# Tuning a helical minibinder against UPF0122 protein GXY10_01410

The target is UPF0122 protein GXY10_01410 from Bacillota, or possibly one domain of it. Every structure and outcome here is computed, so the verdicts reflect predictions rather than measured affinities.

Target sequence: MNKLDKLEISLLNDYYGSLLTVYQADLIRLYYDDDLSLSEIADIKNITRQAALDVINRGTLKLKEFESKLHLAVKSQSIRKEIQVLMASCDIETSKKLENILRIVDEL

Starting binder: SDDDDADTPASRARISAIFEALDDALRYFRQKGFTPDEVHDRAFGVIFPAIGRLSAAERRDVLRLLRFRAYYADEQAQRKYLEFIDLVKAL

The two are predicted to dock like this:
């Protein structure tokens, strides 16, 4: 249960969850965003703990596959690094515009 | 639930204004010479009341954006964003 691993899957589900079934994206959200246990998810959905895990694992594999083809997270990180370099050497008005661009990147 | 309210122009504007205010506050407190942890704590304090006035659907959107910030942040800021995320979830 590494915090960074949970953040990564949560972020990939935000980018690509609309490409999963609604059910898969929902279980991933409950597990990774809402921190519900597999037992709690199983109770809510009236399924077994193993069935919940299988849905989440299959959906997570698809999210990673989408990133391997579309690279939204990697591209976002590259854009952020370049913007941060520019912000280190520009005036405050340009820095505010660059911050605006970073906020737009967060909304992808 | 009224999940449709979270995707209105007004809701998007409120959320956008919160994150603009966060960035303004981070910049301000950093210029004041506070420690990196204090910069984040103080800036979070600026926006926390506005987050408390949001609908549940709007707070979910704020949490999503805070997780984006946490993921891409350096180790110090990531820790502070994760702490703040927990606080917002308790609302």
């Amino acid at each position: 249960m590494n915090k960074l691993d949970k953040l990564e899957i949560s972020l990939l589900n935000d980018y690509y969850g609309s490409l999963l079934t609604v059910y898969q994206a929902d279980l991933i959200r409950l597990y990774y965003d809402d921190d519900l246990s597999l037992s709690e998810i199983a109770d809510i959905k009236n399924i077994t703990r193993q069935a919940a895990l299988d849905v989440i694992n299959r959906g997570t594999l698809k999210l990673k596959e989408f990133e391997s083809k579309l690279h939204l997270a990697v591209k976002s990180q590259s854009i952020r690094k370049e913007i941060q370099v520019l912000m280190a050497s520009c005036d405050i008005e340009t820095s505010k515009k660059l911050e605006n661009i970073l906020r737009i990147v967060d909304e992808l | 639930s009224d999940d449709d309210d979270a995707d209105t122009p007004a809701s998007r504007a409120r959320i956008s204004a919160i994150f603009e205010a966060l960035d303004d506050a981070l910049r301000y407190f950093r210029q004041k010479g506070f420690t990196p942890d204090e910069v984040h704590d103080r800036a979070f304090g600026v926006i926390f009341p506005a987050i408390g006035r949001l609908s549940a659907a709007e707070r979910r959107d704020v949490l999503r954006l805070l997780r984006f910030r946490a993921y891409y942040a350096d180790e110090q800021a990531q820790r502070k964003y994760l702490e703040f995320i927990d606080l917002v979830k308790a609302l």

The 91-residue binder lays helix 3 across target L4, L7, L11, D14, Y15 and D106. Helix 1 faces target K96, E99 and R103, while helix 4 reaches target K3, L7, D33 and D35. Each trial mutates the template, meaning the best binder so far.

## Helix 3 and the surface around target D14 and D33

Problem 1. Binder R67 rests on target L7 and D33. Both it and binder K89 hydrogen-bond to D33's backbone, and K89 pairs with target D35. Is R67Q+K89Y predicted to be enhancing, neutral or detrimental?

Solution. Strongly detrimental. No reliable bound arrangement emerges. Removing two positive charges beside an acidic patch is a plausible cause, though their effects cannot be separated.

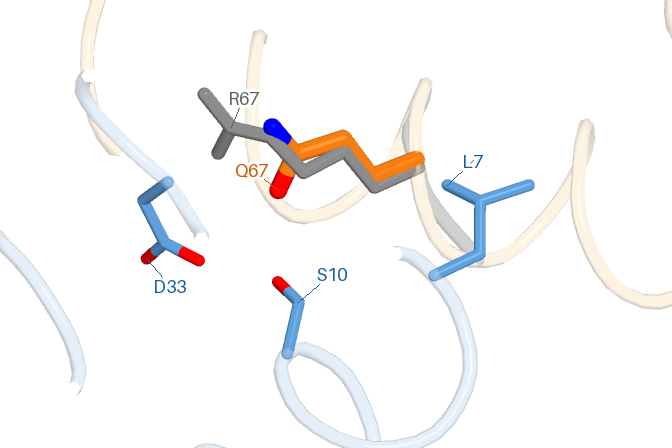
R67Q overlaid on the template's pose near target L7, S10 and D33, with the old side chain gray, the new one orange and target residues blue. Throughout, dashed lines are the polar contacts of just the one model drawn; some don't hold up in repeat predictions, and the text doesn't count them.

Problem 2. Binder R64 lies against target D14, and R67 against target L7 and D33. Is R64P+R67K predicted to bind more tightly than the template?

Solution. No, far less tightly, and its placement is uncertain. Proline may disrupt helix 3, or lysine may fail to replace arginine's broad hydrogen-bonding tip.

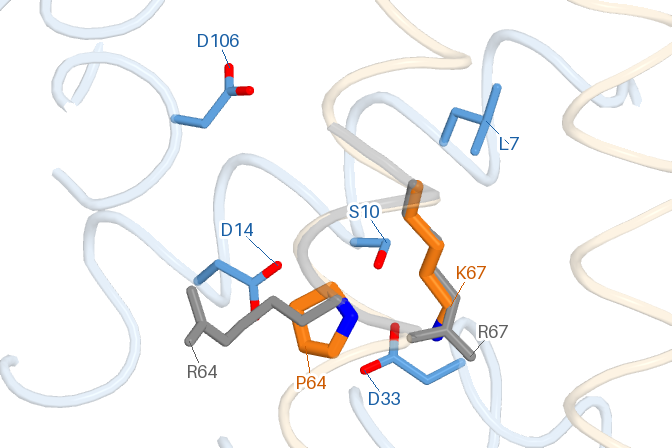
R64P+R67K overlaid on the template's pose near target L7, D14 and D33.

Problem 3. Binder R12 makes no lasting target contact, while F68 touches target L11, D14, Y15 and D106. What does R12Q+F68H do to the complex's predicted strength?

Solution. It strengthens it, and becomes the template. H68 still meets L11, D14 and Y15, and adds hydrogen bonds to D14 and D106's backbone. Q12 stays off the interface. A polar ring probably suits this partly acidic site, although neither mutation is tested alone.

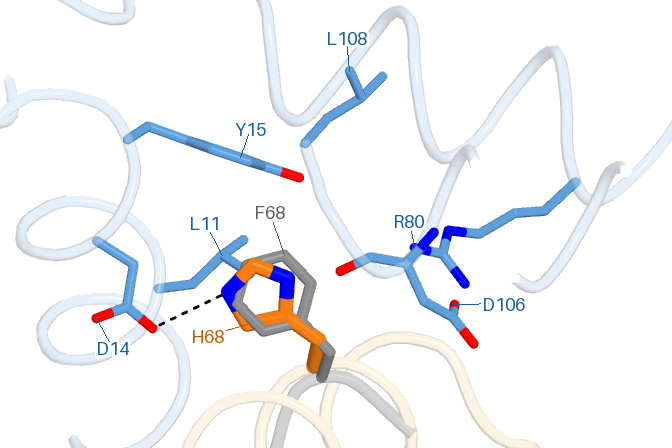
F68H among target L11, D14, Y15 and D106.

## Around target Y15 and the helix 1 edge

Problem 4. Binder R27 touches target I92 and K96 and pairs with E99. Binder Y72 nestles among target L11, S76, Q77 and R80, hydrogen-bonding to Y15 and A73's backbone. What affinity change is expected for R27K+Y72F?

Solution. None to speak of, so the template stays. K27 keeps only the salt bridge, and F72 keeps the packing without the hydrogen bonds. The ring appears to matter more than its hydroxyl.

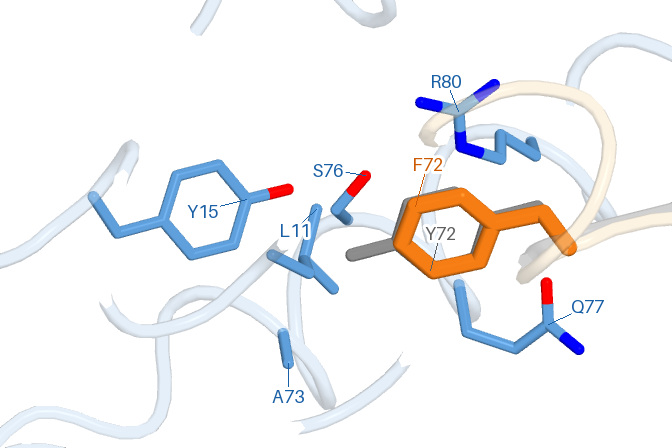
Y72F beside target L11, Y15, A73 and R80.

Problem 5. Binder E20 leans on target R103, and Y72 occupies the site beside target L11. Before ordering E20Q+Y72D, should we expect it to hurt binding?

Solution. Yes, predicted binding suffers badly, with no dependable pose. Aspartate likely leaves the ring's space unfilled and puts a charge against leucine. E20Q may contribute too.

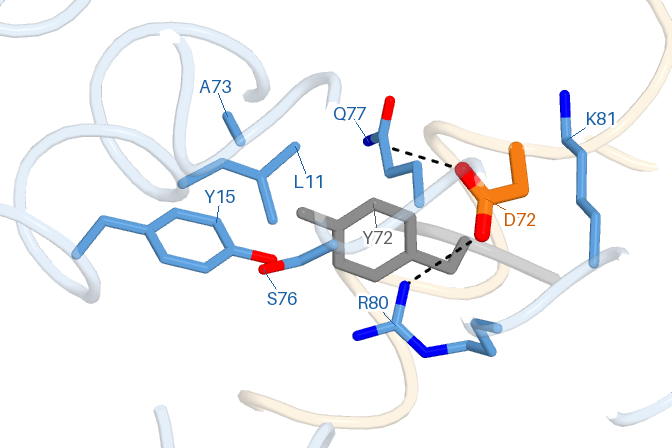
Y72D near target L11, Y15, Q77 and R80.

Problem 6. Binder R27 pairs with target E99, and Y72 sits between target L11 and R80. How would you classify the predicted effect of R27K+Y72Q?

Solution. Strongly detrimental, leaving the docking unresolved. R27K is tolerated alongside F72, so the evidence points to glutamine, which presumably cannot replace an aromatic surface.

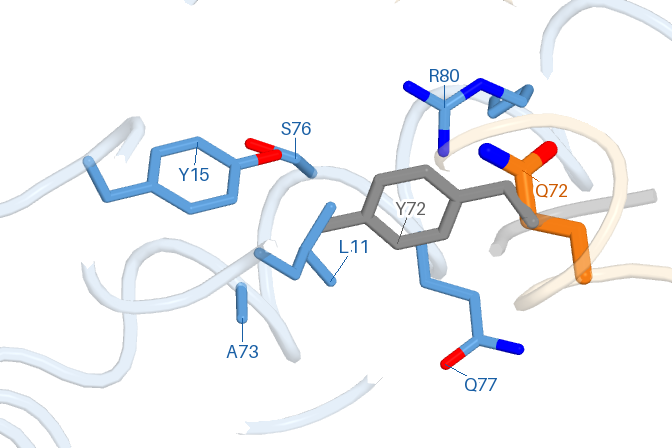
Y72Q near target L11, Y15, S76 and R80.

Problem 7. Binder R64 contacts target D14, and Y72 bonds to target Y15. Should R64Y+Y72D bind more tightly than the template?

Solution. No, far less tightly in the prediction, which finds no convincing pose. Y72D is again present, so this says little about tyrosine at 64.

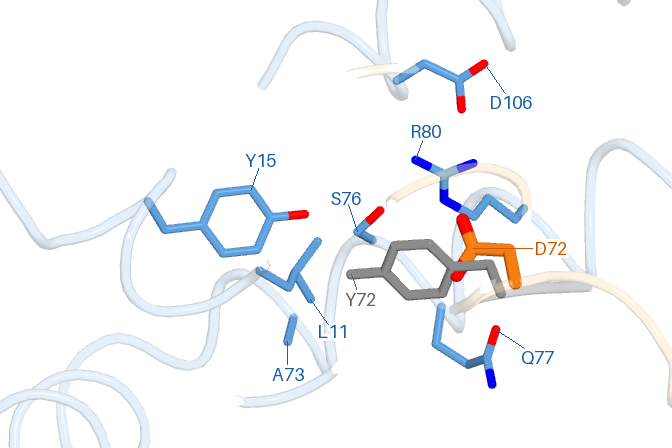
Y72D overlaid on the template's pose near target L11, Y15 and R80.

## The flanks of helix 3 and target R103

Problem 8. Binder L65 rests on target D106 and E107, and R67 on target L7 and D33. What does L65F+R67A do to the modelled strength of the complex?

Solution. It weakens it greatly, and the binder has no well-defined position. Alanine gives up arginine's reach and charge, a recurring suspect, but the bulkier F65 could also interfere.

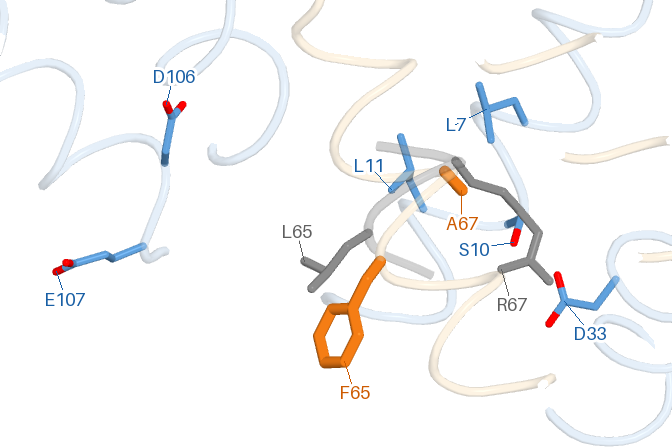
L65F+R67A near target L7, D33, D106 and E107.

Problem 9. Binder R69 forms a salt bridge with target D106, and Y72 covers target L11. What affinity change is expected for R69K+Y72Q?

Solution. A large decrease, without a trustworthy pose. Lysine preserves the charge at 69, so losing the ring at 72 again seems the likelier cause.

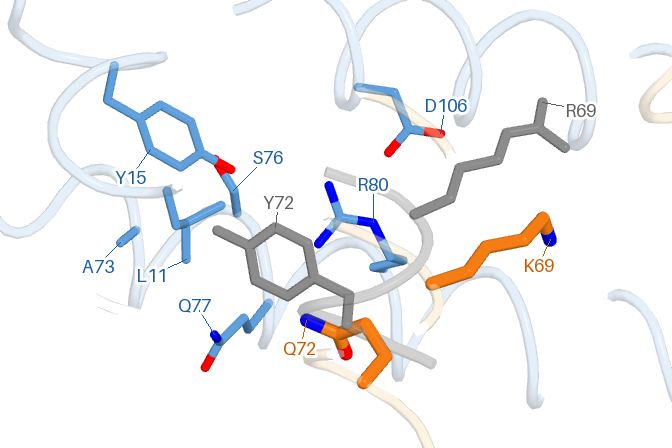
R69K+Y72Q near target L11, Y15, R80 and D106.

Problem 10. Binder D23 pairs with target R103 while sitting near the like-charged E99, and binder R64 touches target D14. Would D23Y+R64E be expected to hurt binding?

Solution. Yes, predicted binding falls sharply and no clear arrangement remains. Y23 cannot form the salt bridge, and E64 would bring negative charge toward D14. Either could be responsible.

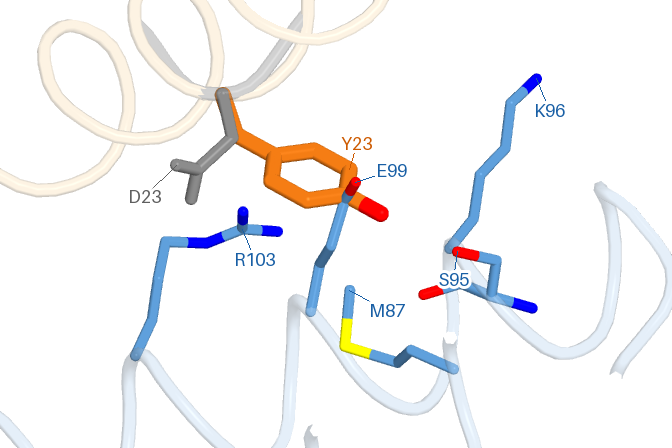
D23Y overlaid on the template's pose near target K96, E99 and R103.

## Helix 4 and positions away from the target

Problem 11. Binder L82 lies against target K3 and L7. Is L82M predicted to be enhancing, neutral or detrimental?

Solution. Neutral, and it is not kept. M82 touches L7 but not K3, while binder R67 gains a hydrogen bond to target S10. Either hydrophobic side chain seems adequate here.

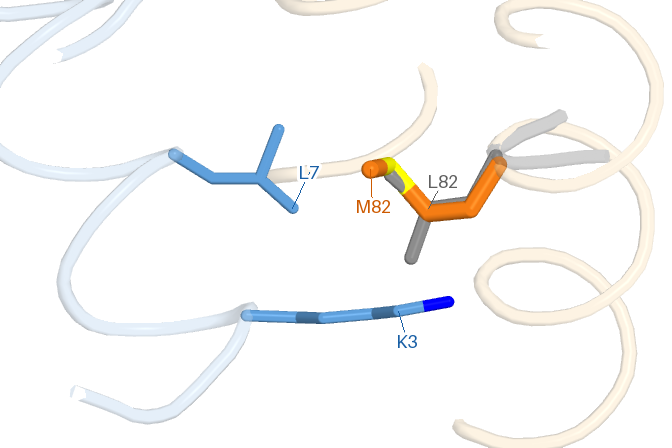
L82M beside target K3 and L7.

Problem 12. Binder S16, in helix 1, has no persistent target contact. Is S16D predicted to bind more tightly than the template?

Solution. No, about as tightly, so S16 stays. D16 sits near the like-charged target E107, while binder Q12 gains a hydrogen bond to that residue. The two effects may offset each other.

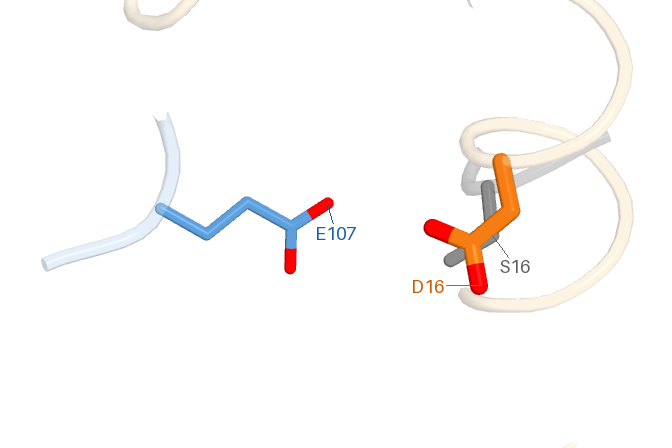
S16D near target E107.

Problem 13. Binder A50, in helix 2, makes no regular contact with the target. What does A50G do to the complex's predicted strength?

Solution. It strengthens it, and is carried forward. G50 also stays clear of the target. Binder R67 gains a hydrogen bond to target S10, but that bond also appears with the neutral L82M, so the contacts do not explain the gain.

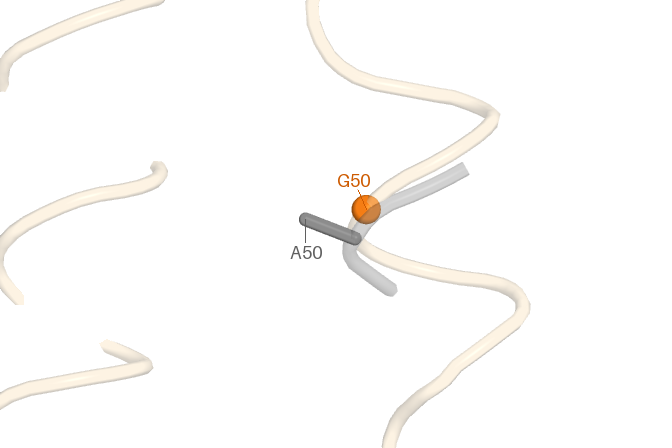
A50G, with no target residue close enough to draw.

## Helix 3 and the helix behind it

Problem 14. Binder A70 sits against target L7. What affinity change is expected for A70W?

Solution. A large decrease. W70 reaches target L4, L7 and E8, but binder Y71 loses L7. Binder R67 gives up its S10 hydrogen bond and D33 packing, instead resting on S10 and pairing with target D14. Binder D86 also pairs with target K3. Despite the new contacts, tryptophan appears to crowd its neighbors out of a better fit.

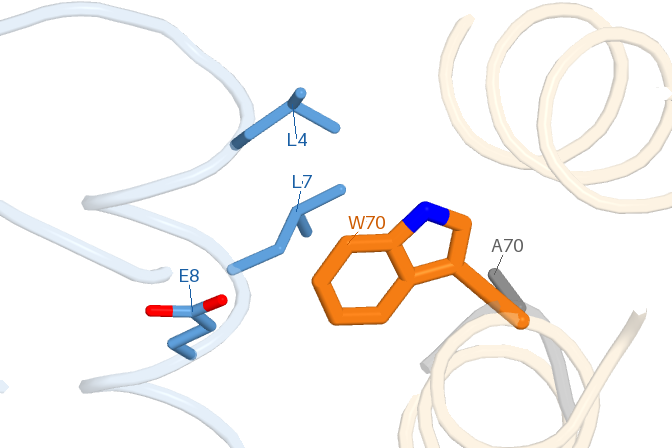
A70W against target L4, L7 and E8.

Problem 15. Binder Y72 packs against target L11, S76, Q77 and R80. Before ordering Y72E, should we expect it to hurt binding?

Solution. Yes, predicted binding suffers severely, and no credible pose is found. This single mutation isolates position 72. Even with the positive R80 nearby, a carboxylate apparently cannot stand in for the ring.

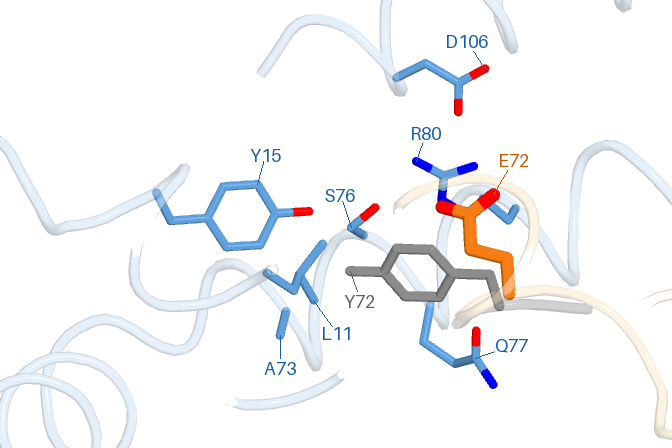
Y72E overlaid on the template's pose near target L11, Y15 and R80.

Problem 16. Binder F48, in helix 2, has no stable target contact, and R64 touches target D14. How would you classify the predicted effect of F48L+R64K?

Solution. Enhancing, and both mutations are kept. K64 retains the D14 contact and the positive charge, L48 stays off the interface, and binder H68 loses contact with target Y15. These contacts offer no clear explanation, and neither mutation can be credited alone.

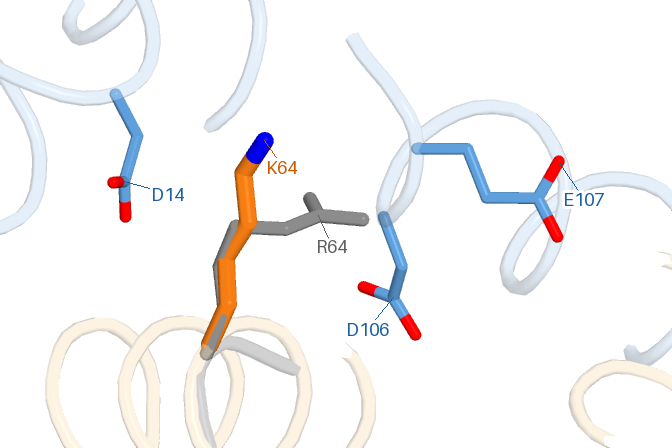
R64K near target D14, D106 and E107.

## What this target wants

The best design carries R12Q+F48L+A50G+R64K+F68H. It has a confidently modelled interface and is predicted to bind far better than the start.

Final binder: SDDDDADTPASQARISAIFEALDDALRYFRQKGFTPDEVHDRAFGVILPGIGRLSAAERRDVLKLLRHRAYYADEQAQRKYLEFIDLVKAL

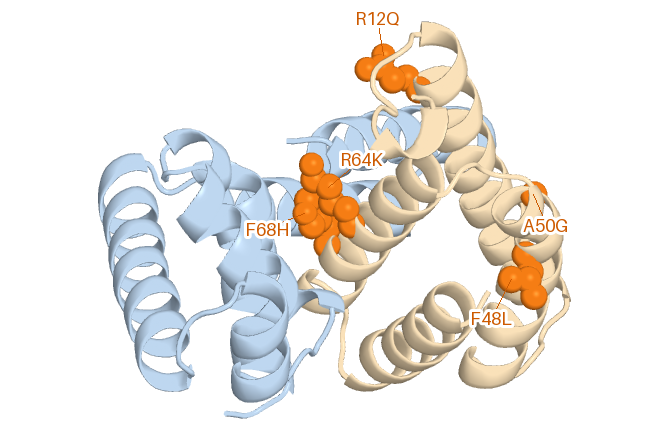
The final complex, with the target pale blue, the binder pale orange and changed side chains as orange spheres.

The predictions favor an interface carried by binder helix 3. The clearest need is an aromatic ring at 72, tyrosine or phenylalanine, between target L11 and R80. Small A70 suits target L7, leaving room for Y71, which is never varied, to cover target L4, L7 and L11. Histidine at 68 offers both packing and hydrogen bonds around target D14 and D106, though its benefit is seen only with R12Q.

Around this center, the favored designs match the target's charges: binder K64 near D14, R67 at D33, R69 at D106, K89 at D35, R27 at E99 and D23 at R103. That evidence comes from paired mutations and is less certain. Binder position 82 accepts leucine or methionine, and changes away from the interface, such as A50G, can help too.

The predictions argue against aspartate, glutamate or glutamine at 72 and tryptophan at 70. More tentatively, they discourage replacing R67 or putting proline or an acid at 64.